# Variants of a minibinder against a halobacterial CTP/GMP synthase operon protein

The target is the CTP/GMP synthase operon protein from Halobacteria.

Target sequence: MQVIVAGADESEIADPIDAEGHDVTAIDVADGTSLADAGIENTDVYLLTEMAQATSIAVAKDHNPDVRVVVYAEGSLPEFATRQADLVIDPALLDPEAVAEELA

Starting binder sequence: SRRERLRERLYEVLLQNPGKGFAFIILRRVYRKNGVTAEEFREDLLQVLRRLYREDGVSVRELKRGAWRAANSSSVDRRDVMEAIRELEREAQ

Backbone model:
């Protein structure tokens, strides 16, 4: 699968996703330009690692309505962003490896 | 115990993701990987659904929506999920 990992990725979830054999593109700041450059239009999973960038979920969905959205971060999302995400996981609940194994 | 940890994980993920079928799918896969039977998953799921409803105020409608979305996926045993949600619905009436 094609996976974009956005944000600081403090839990280093990009590593186990790569180890599962997926193509991982990591970006620091997710906006319309960086998402397009990262190939969001052809991406299977958009994985957000920072709640502060929650508005990027809508941008990702605008470019690719079929993209699966996973949020792997502490904190909470605004309700509009929560509705758009397919899964919101606090890193304290599931290890990065467990999440990475189950993305497919 | 390992099963108690899985049950707490099930509870916390569903609390964080009310109405989301993908949460059920992920958790069913985690349970399967840990060698837990379908019947044991159903028992744990019902226990967790009761807790979410009675203790956390998550509506039956929202829990049912998540269960239905998961049940329409080929990756979740439809019968076990739907049996748990039907039991909760009966108790909530």
């Amino acid at each position: 699968m094609q996976v974009i990992v956005a944000g600081a990725d403090e839990s280093e979830i990009a590593d186990p996703i790569d180890a599962e054999g997926h193509d991982v593109t990591a970006i620091d700041v997710a906006d319309g330009t960086s998402l397009a450059d990262a190939g969001i239009e052809n991406t299977d999973v958009y994985l957000l690692t920072e709640m502060a960038q929650a508005t990027s979920i809508a941008v990702a969905k605008d470019h690719n309505p079929d993209v699966r959205v996973v949020v792997y971060a502490e904190g909470s999302l605004p309700e509009f962003a929560t509705r758009q995400a397919d899964l919101v996981i606090d890193p304290a609940l599931l290890d990065p490896e467990a999440v990475a194994e189950e993305l497919a | 115990s390992r099963r108690e940890r899985l049950r707490e994980r099930l509870y916390e993920v569903l609390l964080q993701n009310p109405g989301k079928g993908f949460a059920f799918i992920i958790l069913r896969r985690v349970y399967r990987k840990n060698g837990v039977t379908a019947e044991e998953f159903r028992e744990d799921l019902l226990q967790v659904l009761r807790r979410l409803y009675r203790e956390d105020g998550v509506s039956v409608r929202e829990l049912k929506r998540g269960a239905w979305r998961a049940a329409n996926s080929s990756s979740v045993d439809r019968r076990d999920v739907m049996e748990a949600i039907r039991e909760l619905e009966r108790e909530a009436q």

All structures and binding outcomes described here are computed predictions, and none is an experimental measurement.

1. The swap R9I, in the binder's first helix, is predicted to strengthen binding greatly. The starting design cannot be placed reliably on the target, whereas this variant docks with its new isoleucine against target L94. A branched hydrocarbon probably suits that leucine better than a long, charged arginine does. R9I is carried forward, and the variant becomes the current lead.

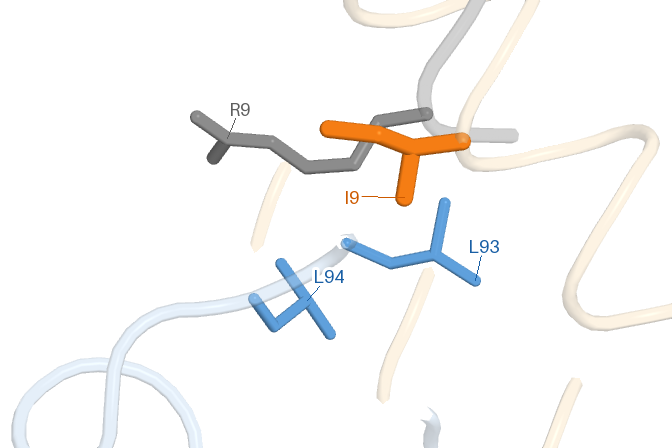
Binder swap R9I beside target L93 and L94, with the old side chain in gray, the new one in orange and target residues in blue. These views use one predicted model apiece and draw its polar contacts as dashes; the text follows the consensus of the predictions, so the two can differ.

2. With F22T and A23L in the binder's second helix, predicted affinity decreases sharply. In the current lead, F22 lies against target R68, V70, L87 and L103, and A23 grazes L87; the variant has no dependable binding mode. Loss of the aromatic ring, crowding by the larger leucine, or both could be responsible. Neither swap is kept.

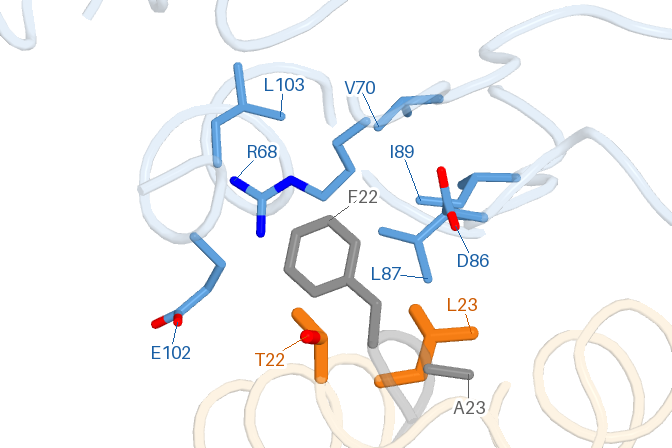
Binder swaps F22T and A23L near target R68, V70, L87 and L103.

3. N17H, in the loop after the binder's first helix, comes out far behind in the prediction. N17 hydrogen-bonds to the backbone of target V88 and rests against L87 and V88 on that strand. With histidine, no reliable complex forms in the model. Its ring can also make hydrogen bonds, but presumably cannot reproduce the geometry of the smaller amide. N17 stays.

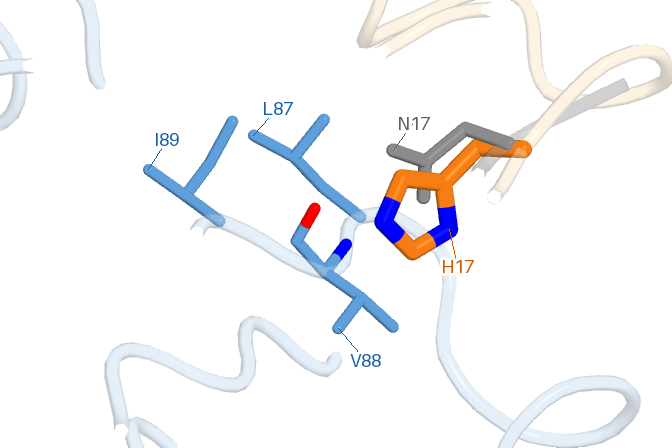
Binder swap N17H, overlaid on the earlier design's pose, with target L87, V88 and I89.

4. Together, K20V in the binder's loop and R29H in its second helix are predicted to weaken binding severely. K20 hydrogen-bonds to the backbone of target T82 and A85 and contacts D86, while valine, with no side-chain donor, only brushes D86 and L87. H29 still touches and hydrogen-bonds to target E102, but lacks the arginine's salt bridge and backbone bond. Either loss may matter, and a new contact between binder F22 and target E102 does not compensate. Both swaps are dropped.

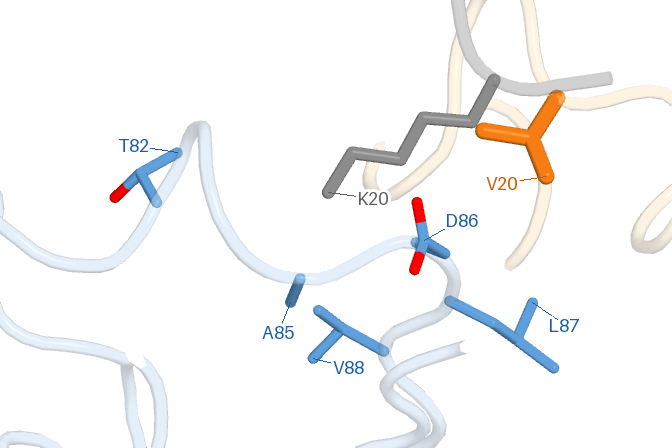
Binder swap K20V with target T82, A85, D86 and L87.

5. Pairing F22G with K33R, both in the binder's second helix, leaves predicted affinity about the same. Glycine retains only faint contact with target R68 and L87, while R33 preserves the salt bridge to target E101. Binder I26 gains contacts with target L94 and V99, as binder N17 and K20 lose theirs with L87 and D86, respectively. These shifts may offset one another, and the ring at position 22 appears dispensable. The current lead stands.

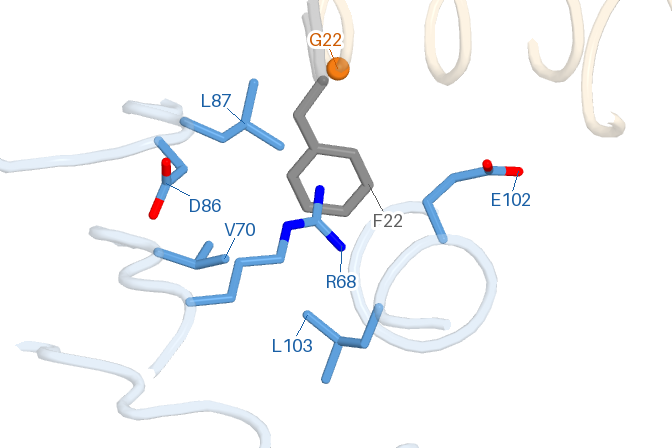
Binder swap F22G among target R68, V70, L87 and L103.

6. Combining F22G with R29Q in the same helix is predicted to boost binding. G22 only skims target L87, and Q29 leans on target E102 without the former salt bridge or backbone hydrogen bond. Binder N17 again loses target L87, and binder I26 again gains target L94 and V99. Removing the ring may let the helix settle onto these nonpolar residues, but variant 5 shows that shift without a net benefit, so neither swap earns sole credit. Both enter the current lead.

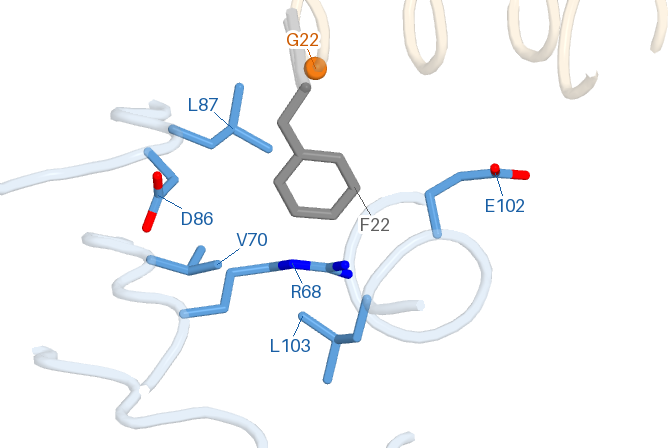
Binder swap F22G with target R68, V70, L87, E102 and L103.

7. Predicted affinity decreases steeply with K20Y in the binder's loop and G22L in its second helix. The current lead bonds to the backbone of target T82 and A85 through K20 and just reaches L87 through G22, but the variant cannot be docked with confidence. Tyrosine is probably a poor substitute for lysine's flexible, charged arm, although renewed bulk at position 22 may contribute. The pair is discarded.

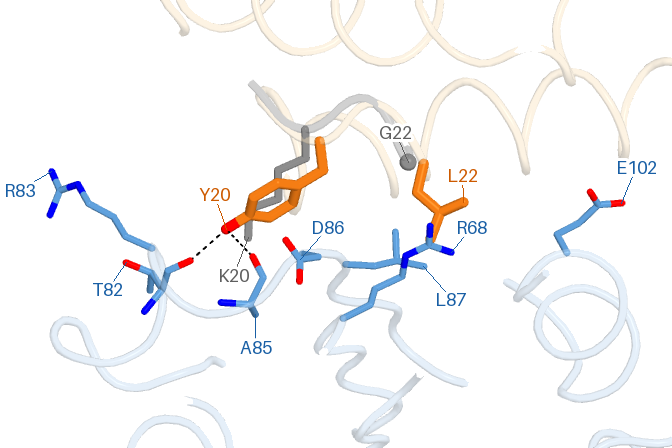
Binder swaps K20Y and G22L near target R68, T82, A85 and L87.

8. V30I, in the binder's second helix, is predicted to diminish binding. Both side chains meet target L94, but with isoleucine present, binder I26 loses its contacts with target L94 and V99. The extra methyl group may sit where it displaces the preceding helical turn from the target. Valine is retained.

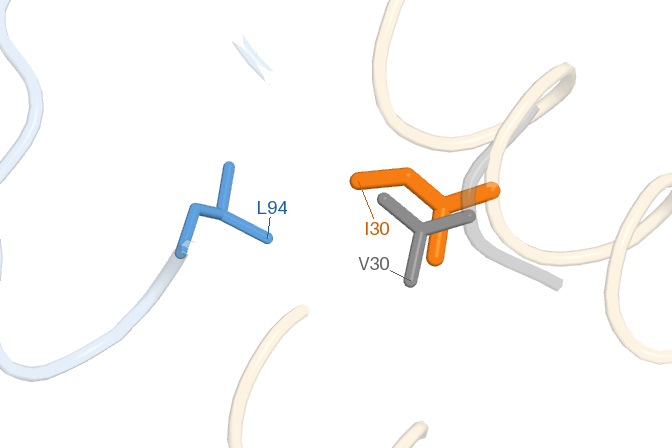
Binder swap V30I beside target L94.

9. The variant carrying Q16R and N17T, where the binder's first helix meets the loop, falls far behind in the prediction. Beforehand, Q16 lightly touches target V88, I89, D90 and L93, and N17 hydrogen-bonds to the V88 backbone; afterward, the binder's placement is uncertain. Threonine may be too short to make that bond, consistent with the sensitivity seen for N17H, though the arginine's effect cannot be separated. Neither swap is adopted.

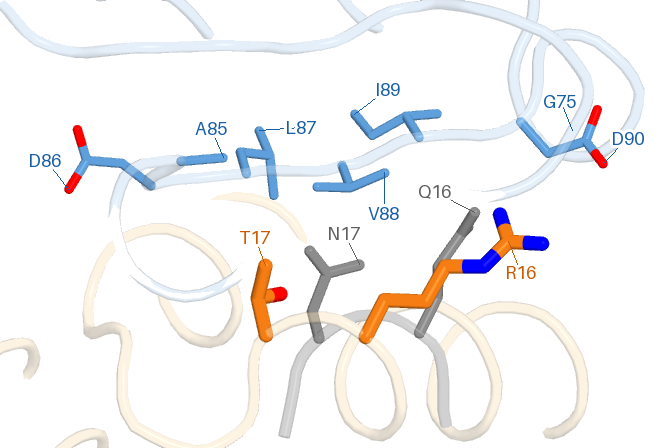
Binder swaps Q16R and N17T with target L87, V88, I89 and D90.

10. A23F, in the binder's second helix, is predicted to weaken binding greatly. The alanine makes only glancing contact with target L87, yet phenylalanine leaves no trustworthy model of the complex. A likely explanation is that the space beside the target strand admits a methyl group but not a ring. Light contact need not mean spare room, and A23 remains.

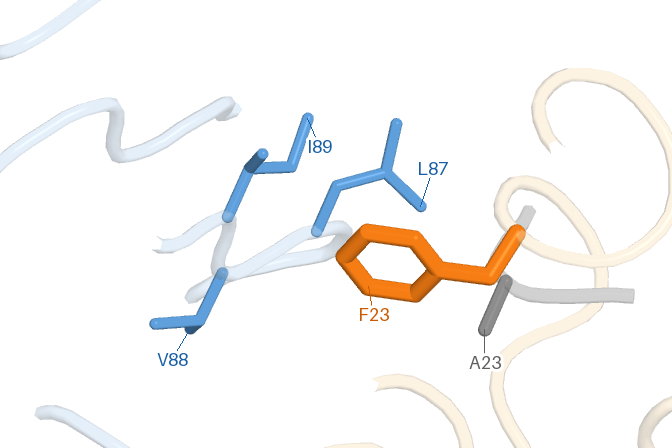
Binder swap A23F next to target L87, V88 and I89.

11. Predicted affinity increases with L27M in the binder's second helix and W68E in its fourth. L27 has no persistent target contact, and the flexible methionine only just reaches target L94. Position 68 makes no stable contact with the target in either form, and binder R5 loses a hydrogen bond to the backbone of target A92. These contacts do not explain the gain, and neither swap is tested alone. Both join the current lead.

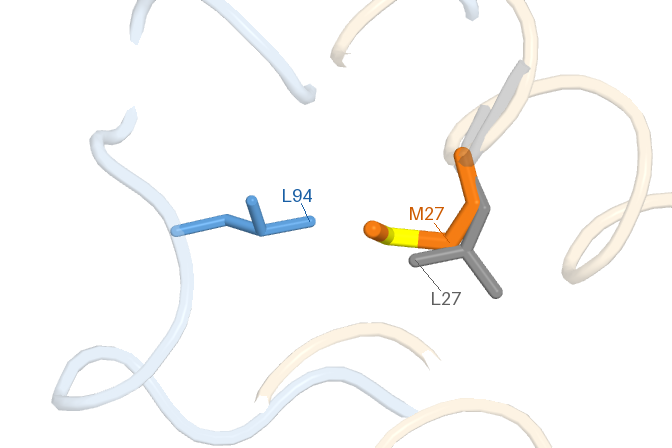
Binder swap L27M near target L94.

12. Introducing I9F in the binder's first helix and K33L in its second is predicted to diminish binding drastically. In the current lead, I9 sits against target L94 and K33 forms a salt bridge with target E101; the variant has no well-defined docking. Leucine cannot pair with the acid, and phenylalanine may fit L94 poorly despite being hydrophobic. Either could account for the decline, and both are set aside.

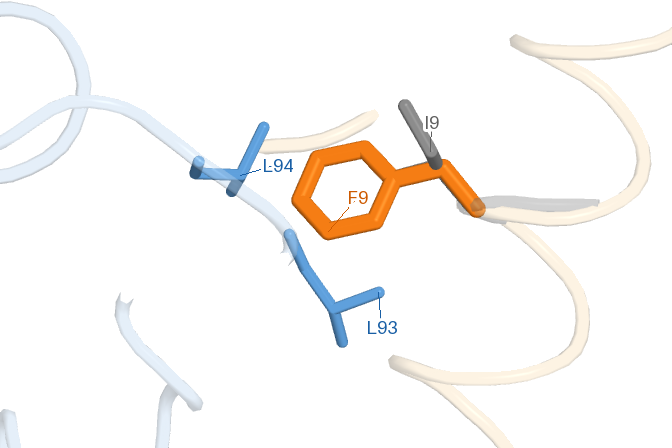
Binder swap I9F, overlaid on the earlier design's pose, with target L93 and L94.

13. A23F, now made in the binder carrying M27 and E68, again comes out far behind in the prediction. Alanine's slight contact with target L87 gives way to a complex that cannot be modelled reliably. The same result in two backgrounds supports the inference that this position has little room. The current lead keeps alanine.

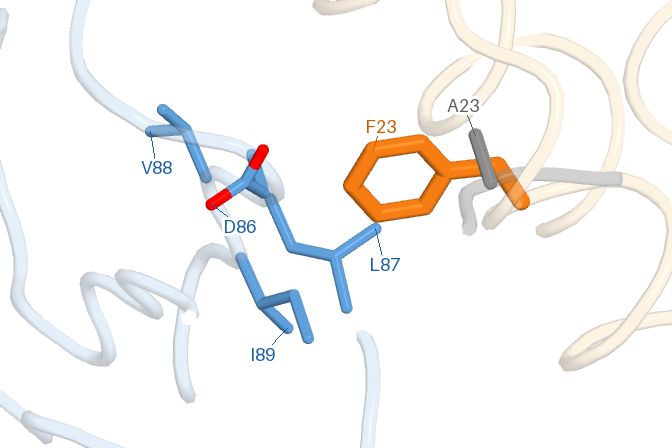
Binder swap A23F with target D86, L87, V88 and I89.

14. V30Y, in the binder's second helix, leaves predicted binding essentially unchanged. Tyrosine maintains the contact with target L94 and extends to A98 on a target helix, with no evident benefit. Unlike V30I, it preserves the contacts of binder I26, suggesting that shape matters more than size at position 30. The swap is not carried forward.

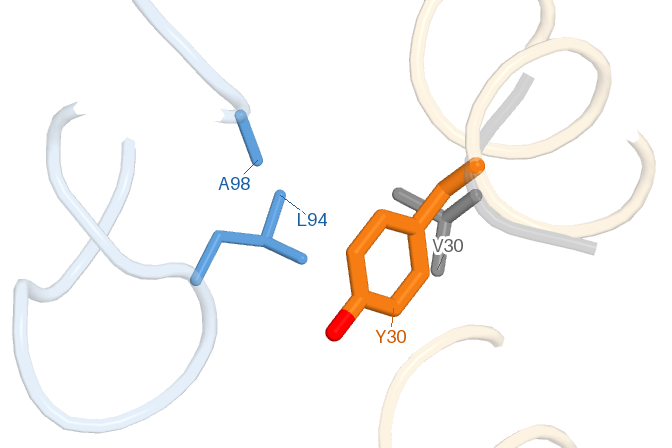
Binder swap V30Y beside target L94 and A98.

15. A large decrease in predicted affinity follows E12K in the binder's first helix and N17M in its loop. E12 ordinarily rests on target L93 while N17 bonds to the backbone of target V88, but this variant finds no convincing position. Methionine lacks the amide needed for that bond, a plausible cause, although the charge reversal at position 12 may also count. Both swaps are rejected.

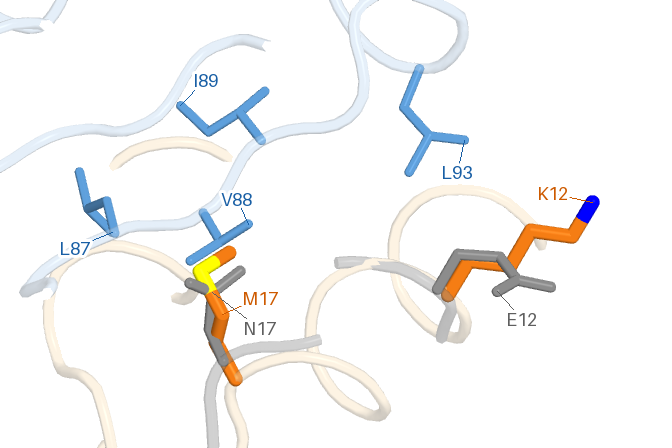
Binder swaps E12K and N17M with target L87, V88, I89 and L93.

16. V13F and Q16I, both in the binder's first helix, are predicted to weaken binding substantially. Where valine contacts target I89, phenylalanine also reaches L93 and L94, and I16 maintains the contact with target V88. Binder N17 gains target L87, but binder I9 moves from L94 to L93, and binder I26 loses L94 and V99. The ring may be displacing better-fitting neighbors, though its effect is not isolated. The current lead is unchanged.

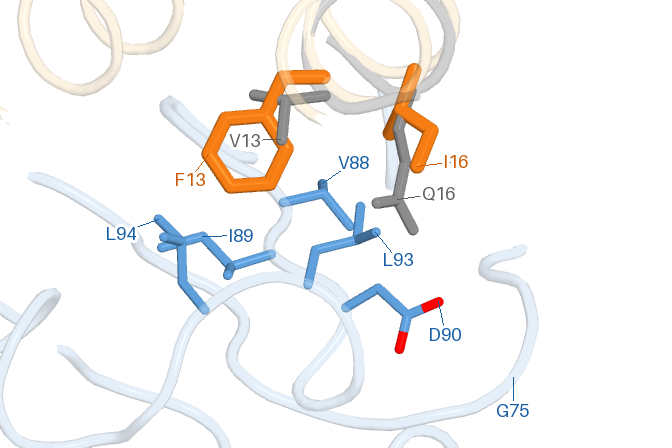
Binder swaps V13F and Q16I near target V88, I89, L93 and L94.

17. R5E, in the binder's first helix, comes out about level in the prediction. In the current lead, arginine only grazes target A92, and glutamate makes no lasting contact. The position seems peripheral enough to tolerate a charge reversal. R5 is kept.

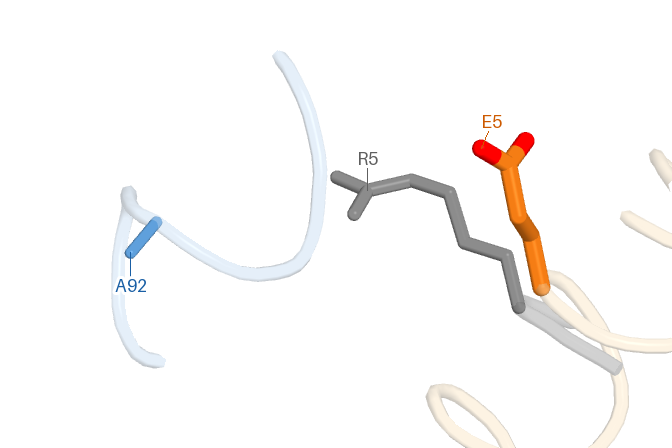
Binder swap R5E beside target A92.

18. With K20F in the binder's loop and K33R in its second helix, predicted affinity decreases greatly. Phenylalanine lies against target D86 but cannot make lysine's hydrogen bonds to the T82 and A85 backbone. Binder Q16 also loses target V88, and binder I26 loses target L94 and V99. R33 preserves the salt bridge to target E101, as in variant 5, so K20F is the likelier cause. Neither swap is retained.

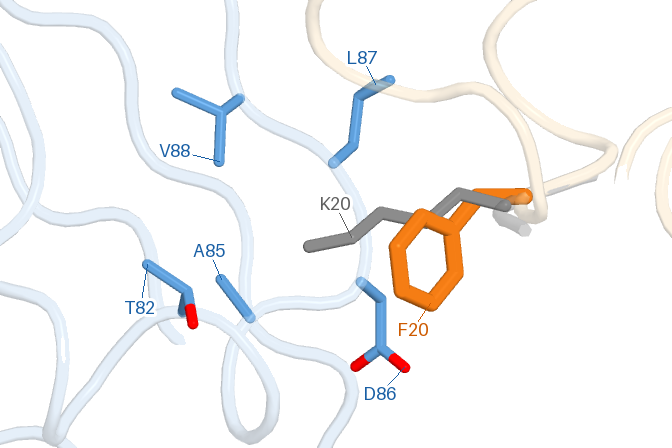
Binder swap K20F with target T82, A85, D86 and V88.

The best design overall is variant 11, which carries R9I, F22G, L27M, R29Q and W68E. Its interface is modelled with confidence, and it is predicted to bind far more strongly than the starting design.

Final binder sequence: SRRERLREILYEVLLQNPGKGGAFIIMRQVYRKNGVTAEEFREDLLQVLRRLYREDGVSVRELKRGAERAANSSSVDRRDVMEAIRELEREAQ

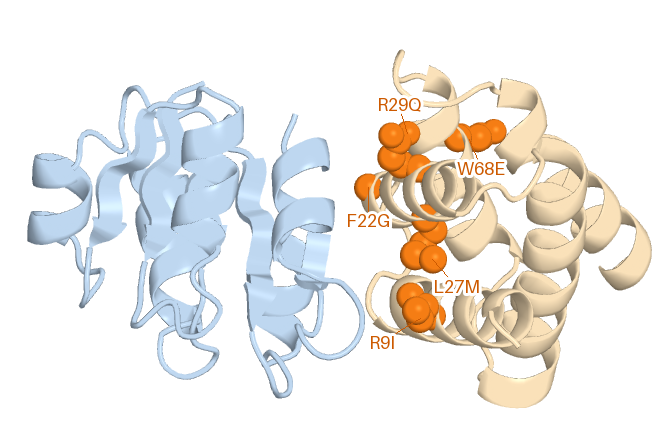
The final complex, with the target in pale blue, the binder in pale orange and side chains that differ from the start as orange spheres.

Against this target, the predictions favor a binder that covers a nonpolar surface with moderately sized aliphatic side chains. Binder I9 and V30 meet target L94, binder V13 meets target I89, and binder I26 spans target L87, L94, V99 and E102. Polar anchors accompany this patch: an asparagine at binder position 17 for the backbone of target V88, a lysine at 20 for the backbone of target T82 and A85, and a positive charge at 33 for target E101. Binder E12, Q16 and Q29 add contacts with target L93, V88 and E102, respectively. Within the binder, G22 with Q29 and M27 with E68 are favored as pairs, with their individual contributions unresolved.

The predictions argue against arginine at binder position 9, bulk at 23, isoleucine at 30 and replacing N17 or K20, although the evidence for K20 comes from paired swaps. Phenylalanine at 9 or 13 is suspect on similarly paired evidence. Extra contact alone does not ensure higher predicted affinity, and the favored designs keep the loop's hydrogen bonds intact and binder I26 seated against target L94 and V99.